Reading an antibody interface on a Deinococcus HTH gntR-type protein, mutation by mutation

Target, HTH gntR-type domain-containing protein from Deinococcus: MLHLRVDPHSGIPIYLQILTTIKDAIEHGVLRQGDTLPTVRQLATEHRIAPNTVMKAYSELQREGLIESRPGVGTVIIAPSTTTRDLRVNSAIEHFRDAALRLRGLGVPRTTLQEVLSETYGTEEP

Starting binder, an antibody Fv (H: heavy chain, L: light chain, each numbered sequentially): VH: EVQLEESGGGLVTPGGSLRLSCAASGYTLSRYAMSWVRQTPEKRLEWVAFIFGPNSLTSYPDTVKGRFTISRDDAKNTLYLQMSSLQSEDTAMYYCTRDEKGTIRYWGRGTTLTVSS VL: QAVVTQESALTTSPGETVTLTCRSSTGAVTTANNANWVQEKPDHLFTGLIGATNNRMAGVPVRFSGSLIGGKAALTITGAQTEDEAIYFCALRYNIQWVFGGGTKLTVL

Every structure here is computed, and every outcome is a predicted shift in binding that nobody has measured.

Would H:L57F together with L:N95Q disrupt binding to the target?

Result: Yes, binding is predicted to be badly disrupted, so the starting design remains the reference. There, H:L57 in CDR-H2 sits against target L2, L4 and T21, while L:N95 in CDR-L3 hydrogen-bonds to T36 through both its side chain and its backbone. The variant's placement on the target is too uncertain for its new contacts to be read. Both replacements are larger, so crowding is a reasonable inference, but the pair cannot say which mutation does the harm.

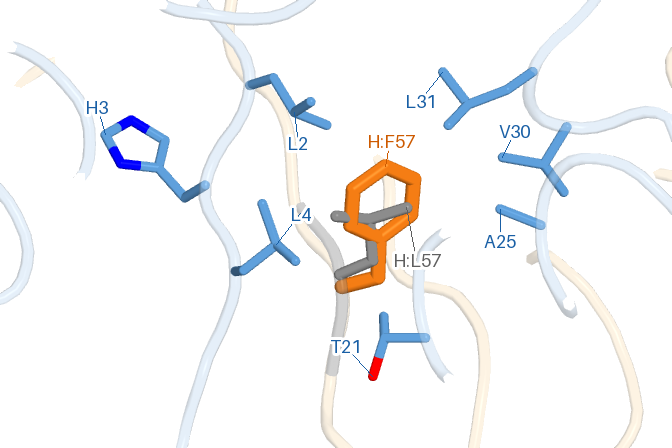
H:L57F in close-up, near target L2, L4 and T21, with the old side chain gray, the new one orange and the target's residues blue. Throughout, dashed lines are the polar contacts of just the one model drawn; the text follows the consensus of the predictions, so the two can differ.

Would you keep the variant carrying H:N55L and L:N95E, or drop it?

Result: Drop it; binding is predicted to suffer, and the reference stands. H:N55, in CDR-H2, starts with a side-chain hydrogen bond to target T21 and a backbone-to-backbone one with R5. Leucine keeps the backbone bond, loses the one to T21 and rests on Q17 instead. L:E95 still hydrogen-bonds to T36 but no longer packs against it. A likely contributor is that leucine's side chain cannot hydrogen-bond, though the two mutations are not separated.

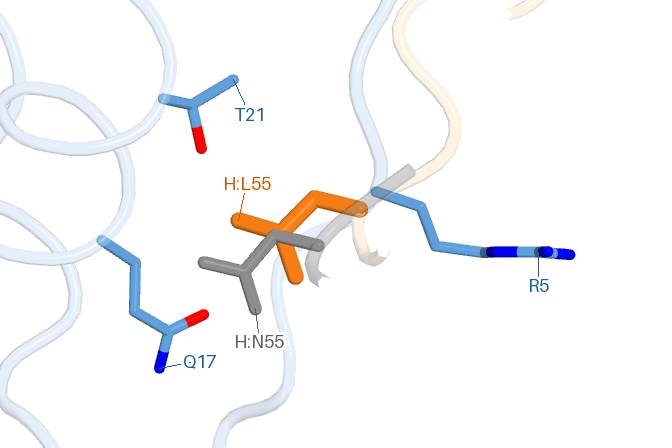
H:N55L in close-up, with target R5, Q17 and T21.

What's the effect of H:L57D on binding to the target?

Result: Negative, by a large predicted margin; the reference is unchanged. This mutation stands alone, so the loss belongs to it. Leucine at this CDR-H2 position packs on target L2, L4 and T21, and the aspartate variant has no reliably predicted pose to compare. The inference is simple: a charged side chain is a poor exchange for a greasy one beside two leucines.

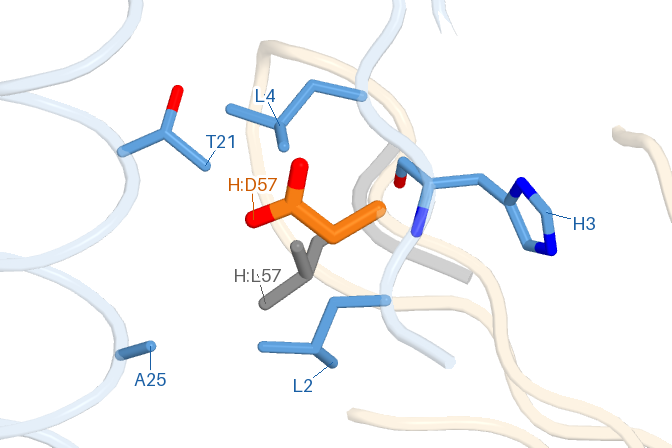
H:L57D in close-up, laid onto the earlier design's pose, with target L2, L4 and T21.

Would H:F50L plus H:F52Q disrupt binding to the target?

Result: Yes, severely, according to the prediction, and the reference holds. Both phenylalanines belong to CDR-H2. H:F50 packs on target V30; H:F52 covers D24, A25, H28 and V30. The model cannot place the variant with confidence, so no replacement contacts can be described. Two aromatic rings vanish at once, which may strip away much of the packing around V30, but the blame cannot be divided between them.

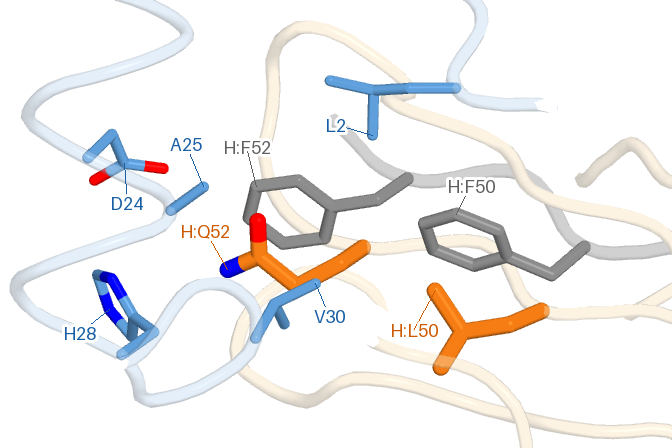
H:F50L and H:F52Q in close-up, with target D24, A25, H28 and V30.

Would you keep the variant with H:S59D and H:T103V, or drop it?

Result: Either way; predicted binding hardly shifts, and the reference is retained. H:S59, in CDR-H2, has only fleeting contact with target M1 and L2. Aspartate makes more of the spot, hydrogen-bonding to the backbone of M1 and packing on L2. H:T103, in CDR-H3, has no lasting target contact as threonine or as valine. Elsewhere H:F50 gains packing on L2 while H:Y60 loses its packing on H3. These small trades may cancel, but the contacts do not prove it.

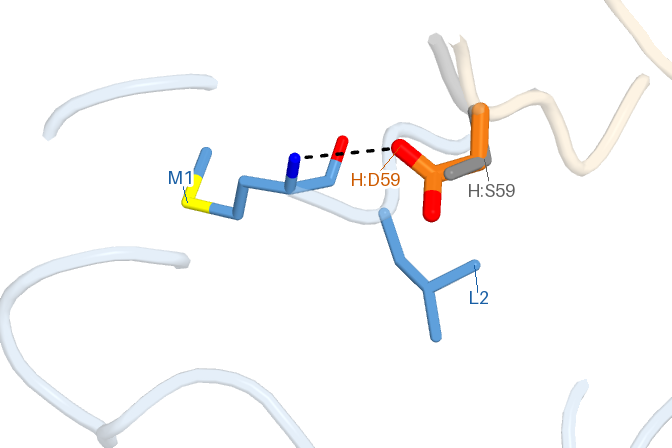
H:S59D in close-up, with target M1 and L2.

What's the effect of H:F52Y on binding to the target?

Result: Positive, as predicted, and the variant becomes the new reference. Phenylalanine in this CDR-H2 position only packs, on target D24, A25, H28 and V30. Tyrosine still packs on A25 and V30, and now hydrogen-bonds to D24 and H28. H:L57 loses its packing on T21 along the way. Tyrosine keeps the aromatic ring and adds a hydroxyl beside polar neighbors, a plausible reason for the gain, though how much the hydroxyl matters is not settled here.

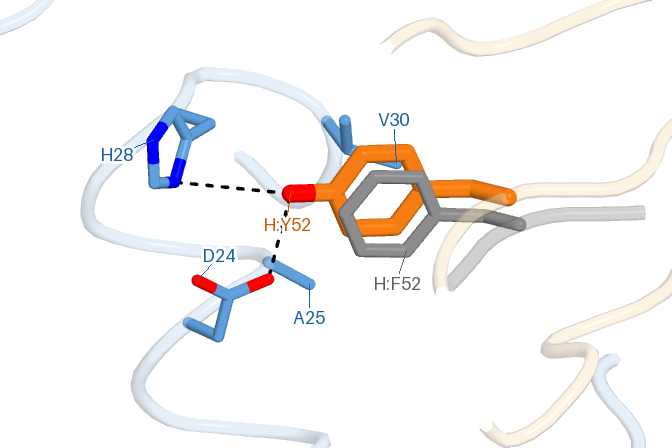
H:F52Y in close-up, with target D24, A25, H28 and V30.

Would H:Y32W and H:A33Q, added to that reference, disrupt binding to the target?

Result: No, they are predicted to enhance it, and both are carried forward. In CDR-H1, H:Y32 has no steady target contact and H:A33 only grazes V30. Tryptophan packs on target E94 and H95 and hydrogen-bonds to D98, while glutamine packs on V30. Nearby, H:R31 now forms a salt bridge with E94, although it also lies close to the like-charged R97, and H:E100 hydrogen-bonds to H95. The backbone bond from H:K101 to R32 is lost, as is packing of L:N95 on D35. Larger side chains reaching the target probably help, but the pair shares the credit.

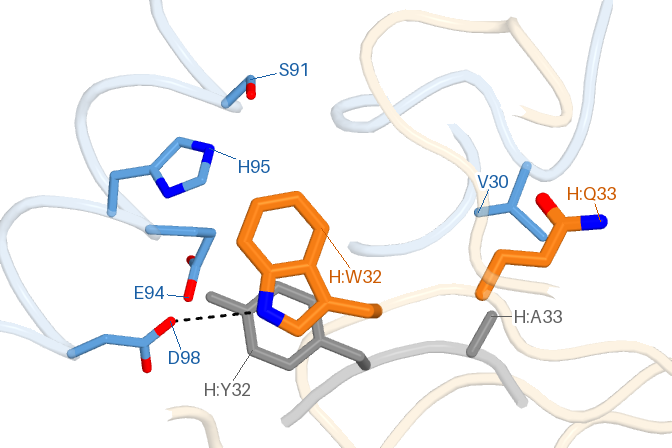
H:Y32W and H:A33Q in close-up, with target V30, E94, H95 and D98.

Would you keep the variant with H:Y52P and H:L57A, or drop it?

Result: Drop it; predicted binding suffers heavily, and the reference stays put. Before the change, H:Y52 hydrogen-bonds to target D24 and packs on D24, A25 and V30, while H:L57 packs on L2, L4, T21 and L31. Afterward the pose is too doubtful to read. Both replacements are smaller, so lost packing in the middle of CDR-H2 is a fair inference, with neither mutation singled out.

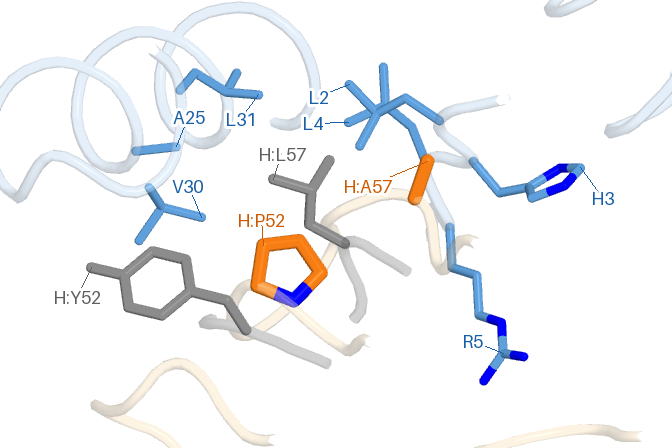
H:Y52P and H:L57A in close-up, laid onto the earlier design's pose, with target L2, L4, A25, V30 and L31.

What's the effect of H:T58D with H:K101L on binding to the target?

Result: Positive, on prediction, and the pair joins the reference. The contacts scarcely explain it. H:D58, in CDR-H2, keeps the same backbone-to-backbone hydrogen bond with target H3 that threonine had. In CDR-H3, leucine packs on L87, R88 and S91, just as lysine did. H:S59 gains packing on L2, and H:N55 gives up packing on T21. One possibility is that removing lysine's positive charge beside R88 helps, but the credit cannot be split.

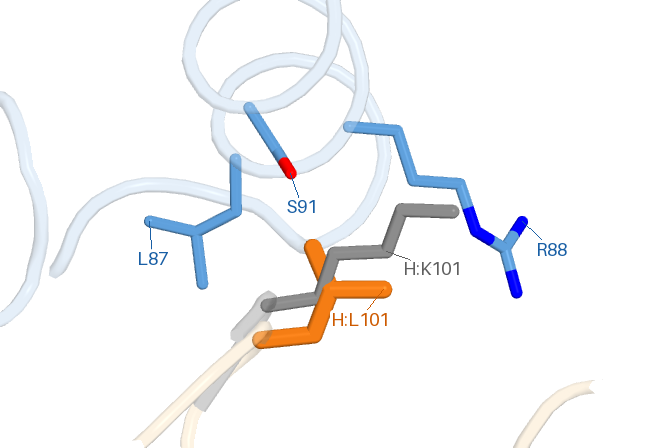
H:K101L in close-up, with target L87, R88 and S91.

Would H:G26S and H:D58Y disrupt binding to the target?

Result: No, binding is predicted to improve, and this variant is the new reference. H:D58 meets target H3 only through the backbone. Tyrosine keeps that bond, packs on H3 and L4, and hydrogen-bonds to E46. In CDR-H1, H:G26 has a backbone bond to R102; serine instead hydrogen-bonds to D98. H:Y27 also gains a backbone bond to D98 and packing on L101 and R102, while H:N55 loses its bond to Q17 and H:Y60 its packing on H3. The larger, aromatic tyrosine probably contributes, but the serine may too.

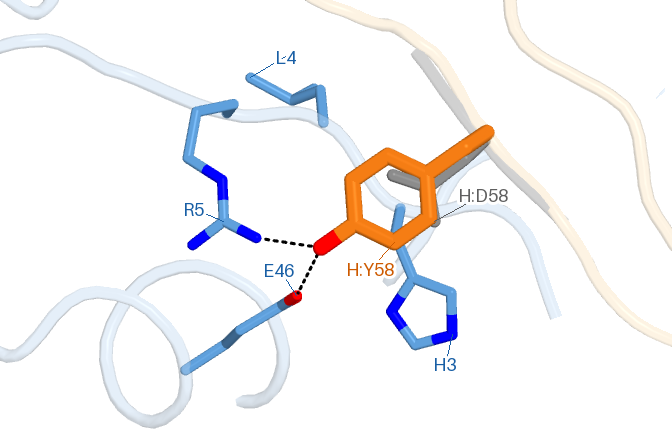
H:D58Y in close-up, with target H3, L4 and E46.

Would you keep the variant with H:R31D and H:L101V, or drop it?

Result: Either way; binding is predicted to stay about level, so the reference is not replaced. H:R31, in CDR-H1, has a salt bridge with target E94 but also sits near R97. Aspartate loses that bridge and places a negative charge near E94 and D98. H:V101 still packs on L87 and R88. H:Y27 loses its backbone bond to D98 and its packing on L101, while H:Y60 regains packing on H3. Perhaps arginine's attraction to E94 is largely offset by repulsion from R97, leaving little to lose.

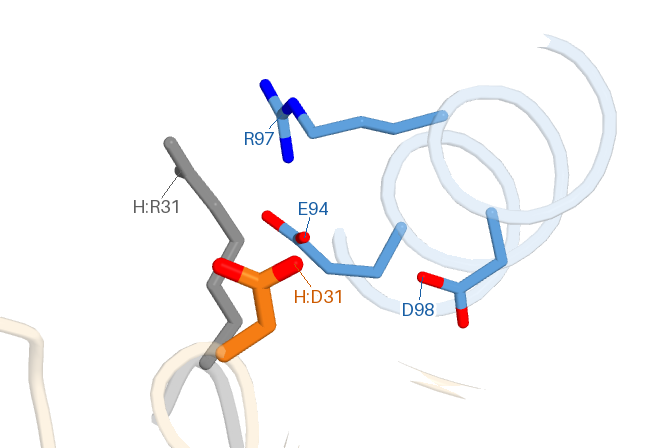
H:R31D in close-up, with target E94, R97 and D98.

What's the effect of H:Y52F with L:N55T on binding to the target?

Result: Neutral, by prediction, and the reference remains. Phenylalanine keeps tyrosine's packing on target D24, A25, H28 and V30 but drops the hydrogen bonds to D24 and H28. In CDR-L2, L:N55 gives up its hydrogen bond to R88, and threonine only brushes T84 and R88. H:N55 swaps a bond to T21 for one to Q17, and H:Y58 trades its bond to E46 for packing on R5. The aromatic ring may therefore matter more than the hydroxyl at position 52, although the paired mutation clouds that reading.

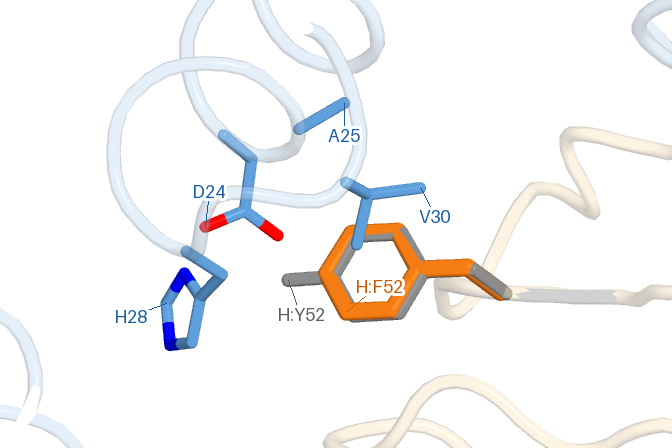
H:Y52F in close-up, with target D24, A25, H28 and V30.

Would H:R31K and L:I96H disrupt binding to the target?

Result: No, predicted binding looks undisturbed, and the reference is kept. Lysine packs on target E94 without arginine's salt bridge. In CDR-L3, L:I96 packs on L2, L31 and D35; histidine keeps only L2 and has a backbone hydrogen bond to D35. H:Y27 loses its backbone bond to D98. The contacts alone do not show why these losses cost so little.

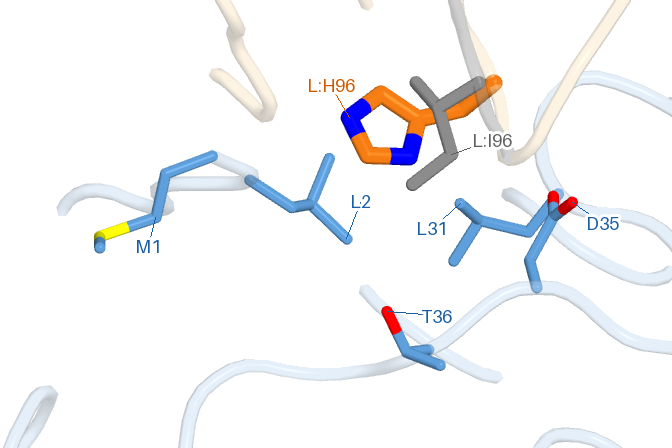
L:I96H in close-up, with target L2, L31 and D35.

Would you keep the variant with H:T28Y and H:W32F, or drop it?

Result: Drop it; binding is predicted to weaken, and the reference stands. Both positions are in CDR-H1. H:Y28 extends threonine's packing on target R97 to include L101. H:F32, however, touches only E94, where tryptophan also covers S91 and H95. H:S26 loses its bond to D98, and H:E100 its bonds to S91 and H95. Phenylalanine's smaller ring may cover too little here, though the mutations were not tested apart.

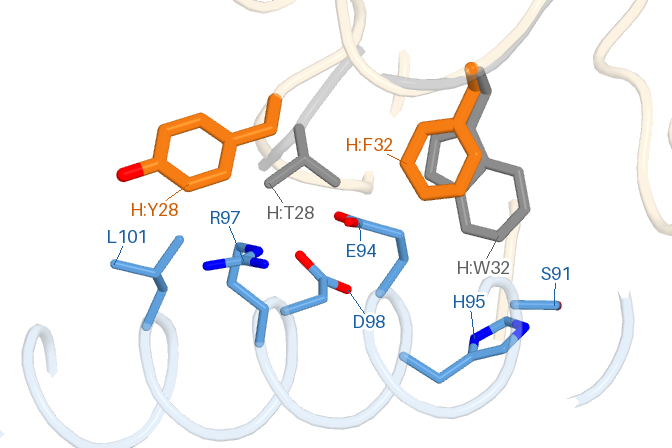
H:T28Y and H:W32F in close-up, with target S91, E94, H95, R97 and L101.

The best design is thus the reference set by H:G26S and H:D58Y, which also carries H:Y32W, H:A33Q, H:F52Y and H:K101L. It is predicted to bind far better than the start: VH: EVQLEESGGGLVTPGGSLRLSCAASSYTLSRWQMSWVRQTPEKRLEWVAFIYGPNSLYSYPDTVKGRFTISRDDAKNTLYLQMSSLQSEDTAMYYCTRDELGTIRYWGRGTTLTVSS VL: QAVVTQESALTTSPGETVTLTCRSSTGAVTTANNANWVQEKPDHLFTGLIGATNNRMAGVPVRFSGSLIGGKAALTITGAQTEDEAIYFCALRYNIQWVFGGGTKLTVL

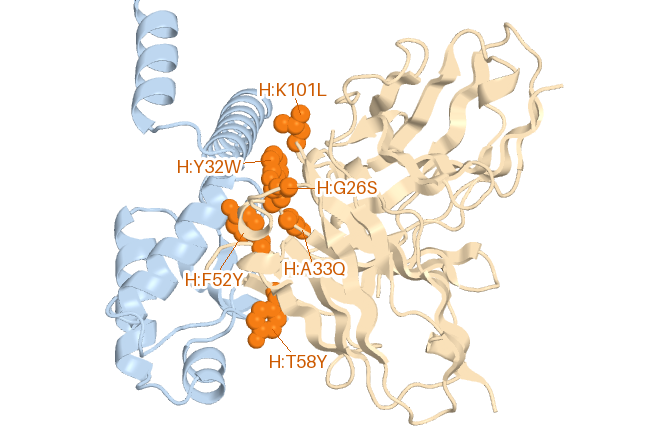
The whole final complex, target pale blue and binder pale orange, with the side chains that differ from the start as orange spheres.

What does this target want from a binder? The predictions favor a CDR-H2 that is greasy and aromatic in the right places. Position H:57 needs leucine: aspartate alone fails badly, and phenylalanine and alanine fail in pairs. Position H:52 favors an aromatic ring against A25 and V30. Tyrosine beats phenylalanine when tested alone, yet a later paired return to phenylalanine costs little; glutamine and proline appear only in pairs that do badly. Keep H:F50 as well, since its one replacement belongs to a failed pair.

Around these, the predictions favor tyrosine at H:58, reaching H3, L4 and E46, and tryptophan at H:32, covering S91, E94 and H95, though both arrived with partners. At H:101, an uncharged, greasy side chain suits L87, and leucine or valine seems to serve. Asparagine is the safer choice at H:55 and L:95, where it hydrogen-bonds to T21 and T36; the replacements tried there all came in losing pairs. H:31, L:55 and L:96 look more forgiving. Above all, avoid shrinking H:57 or giving it a charge, and avoid giving up the ring at H:52.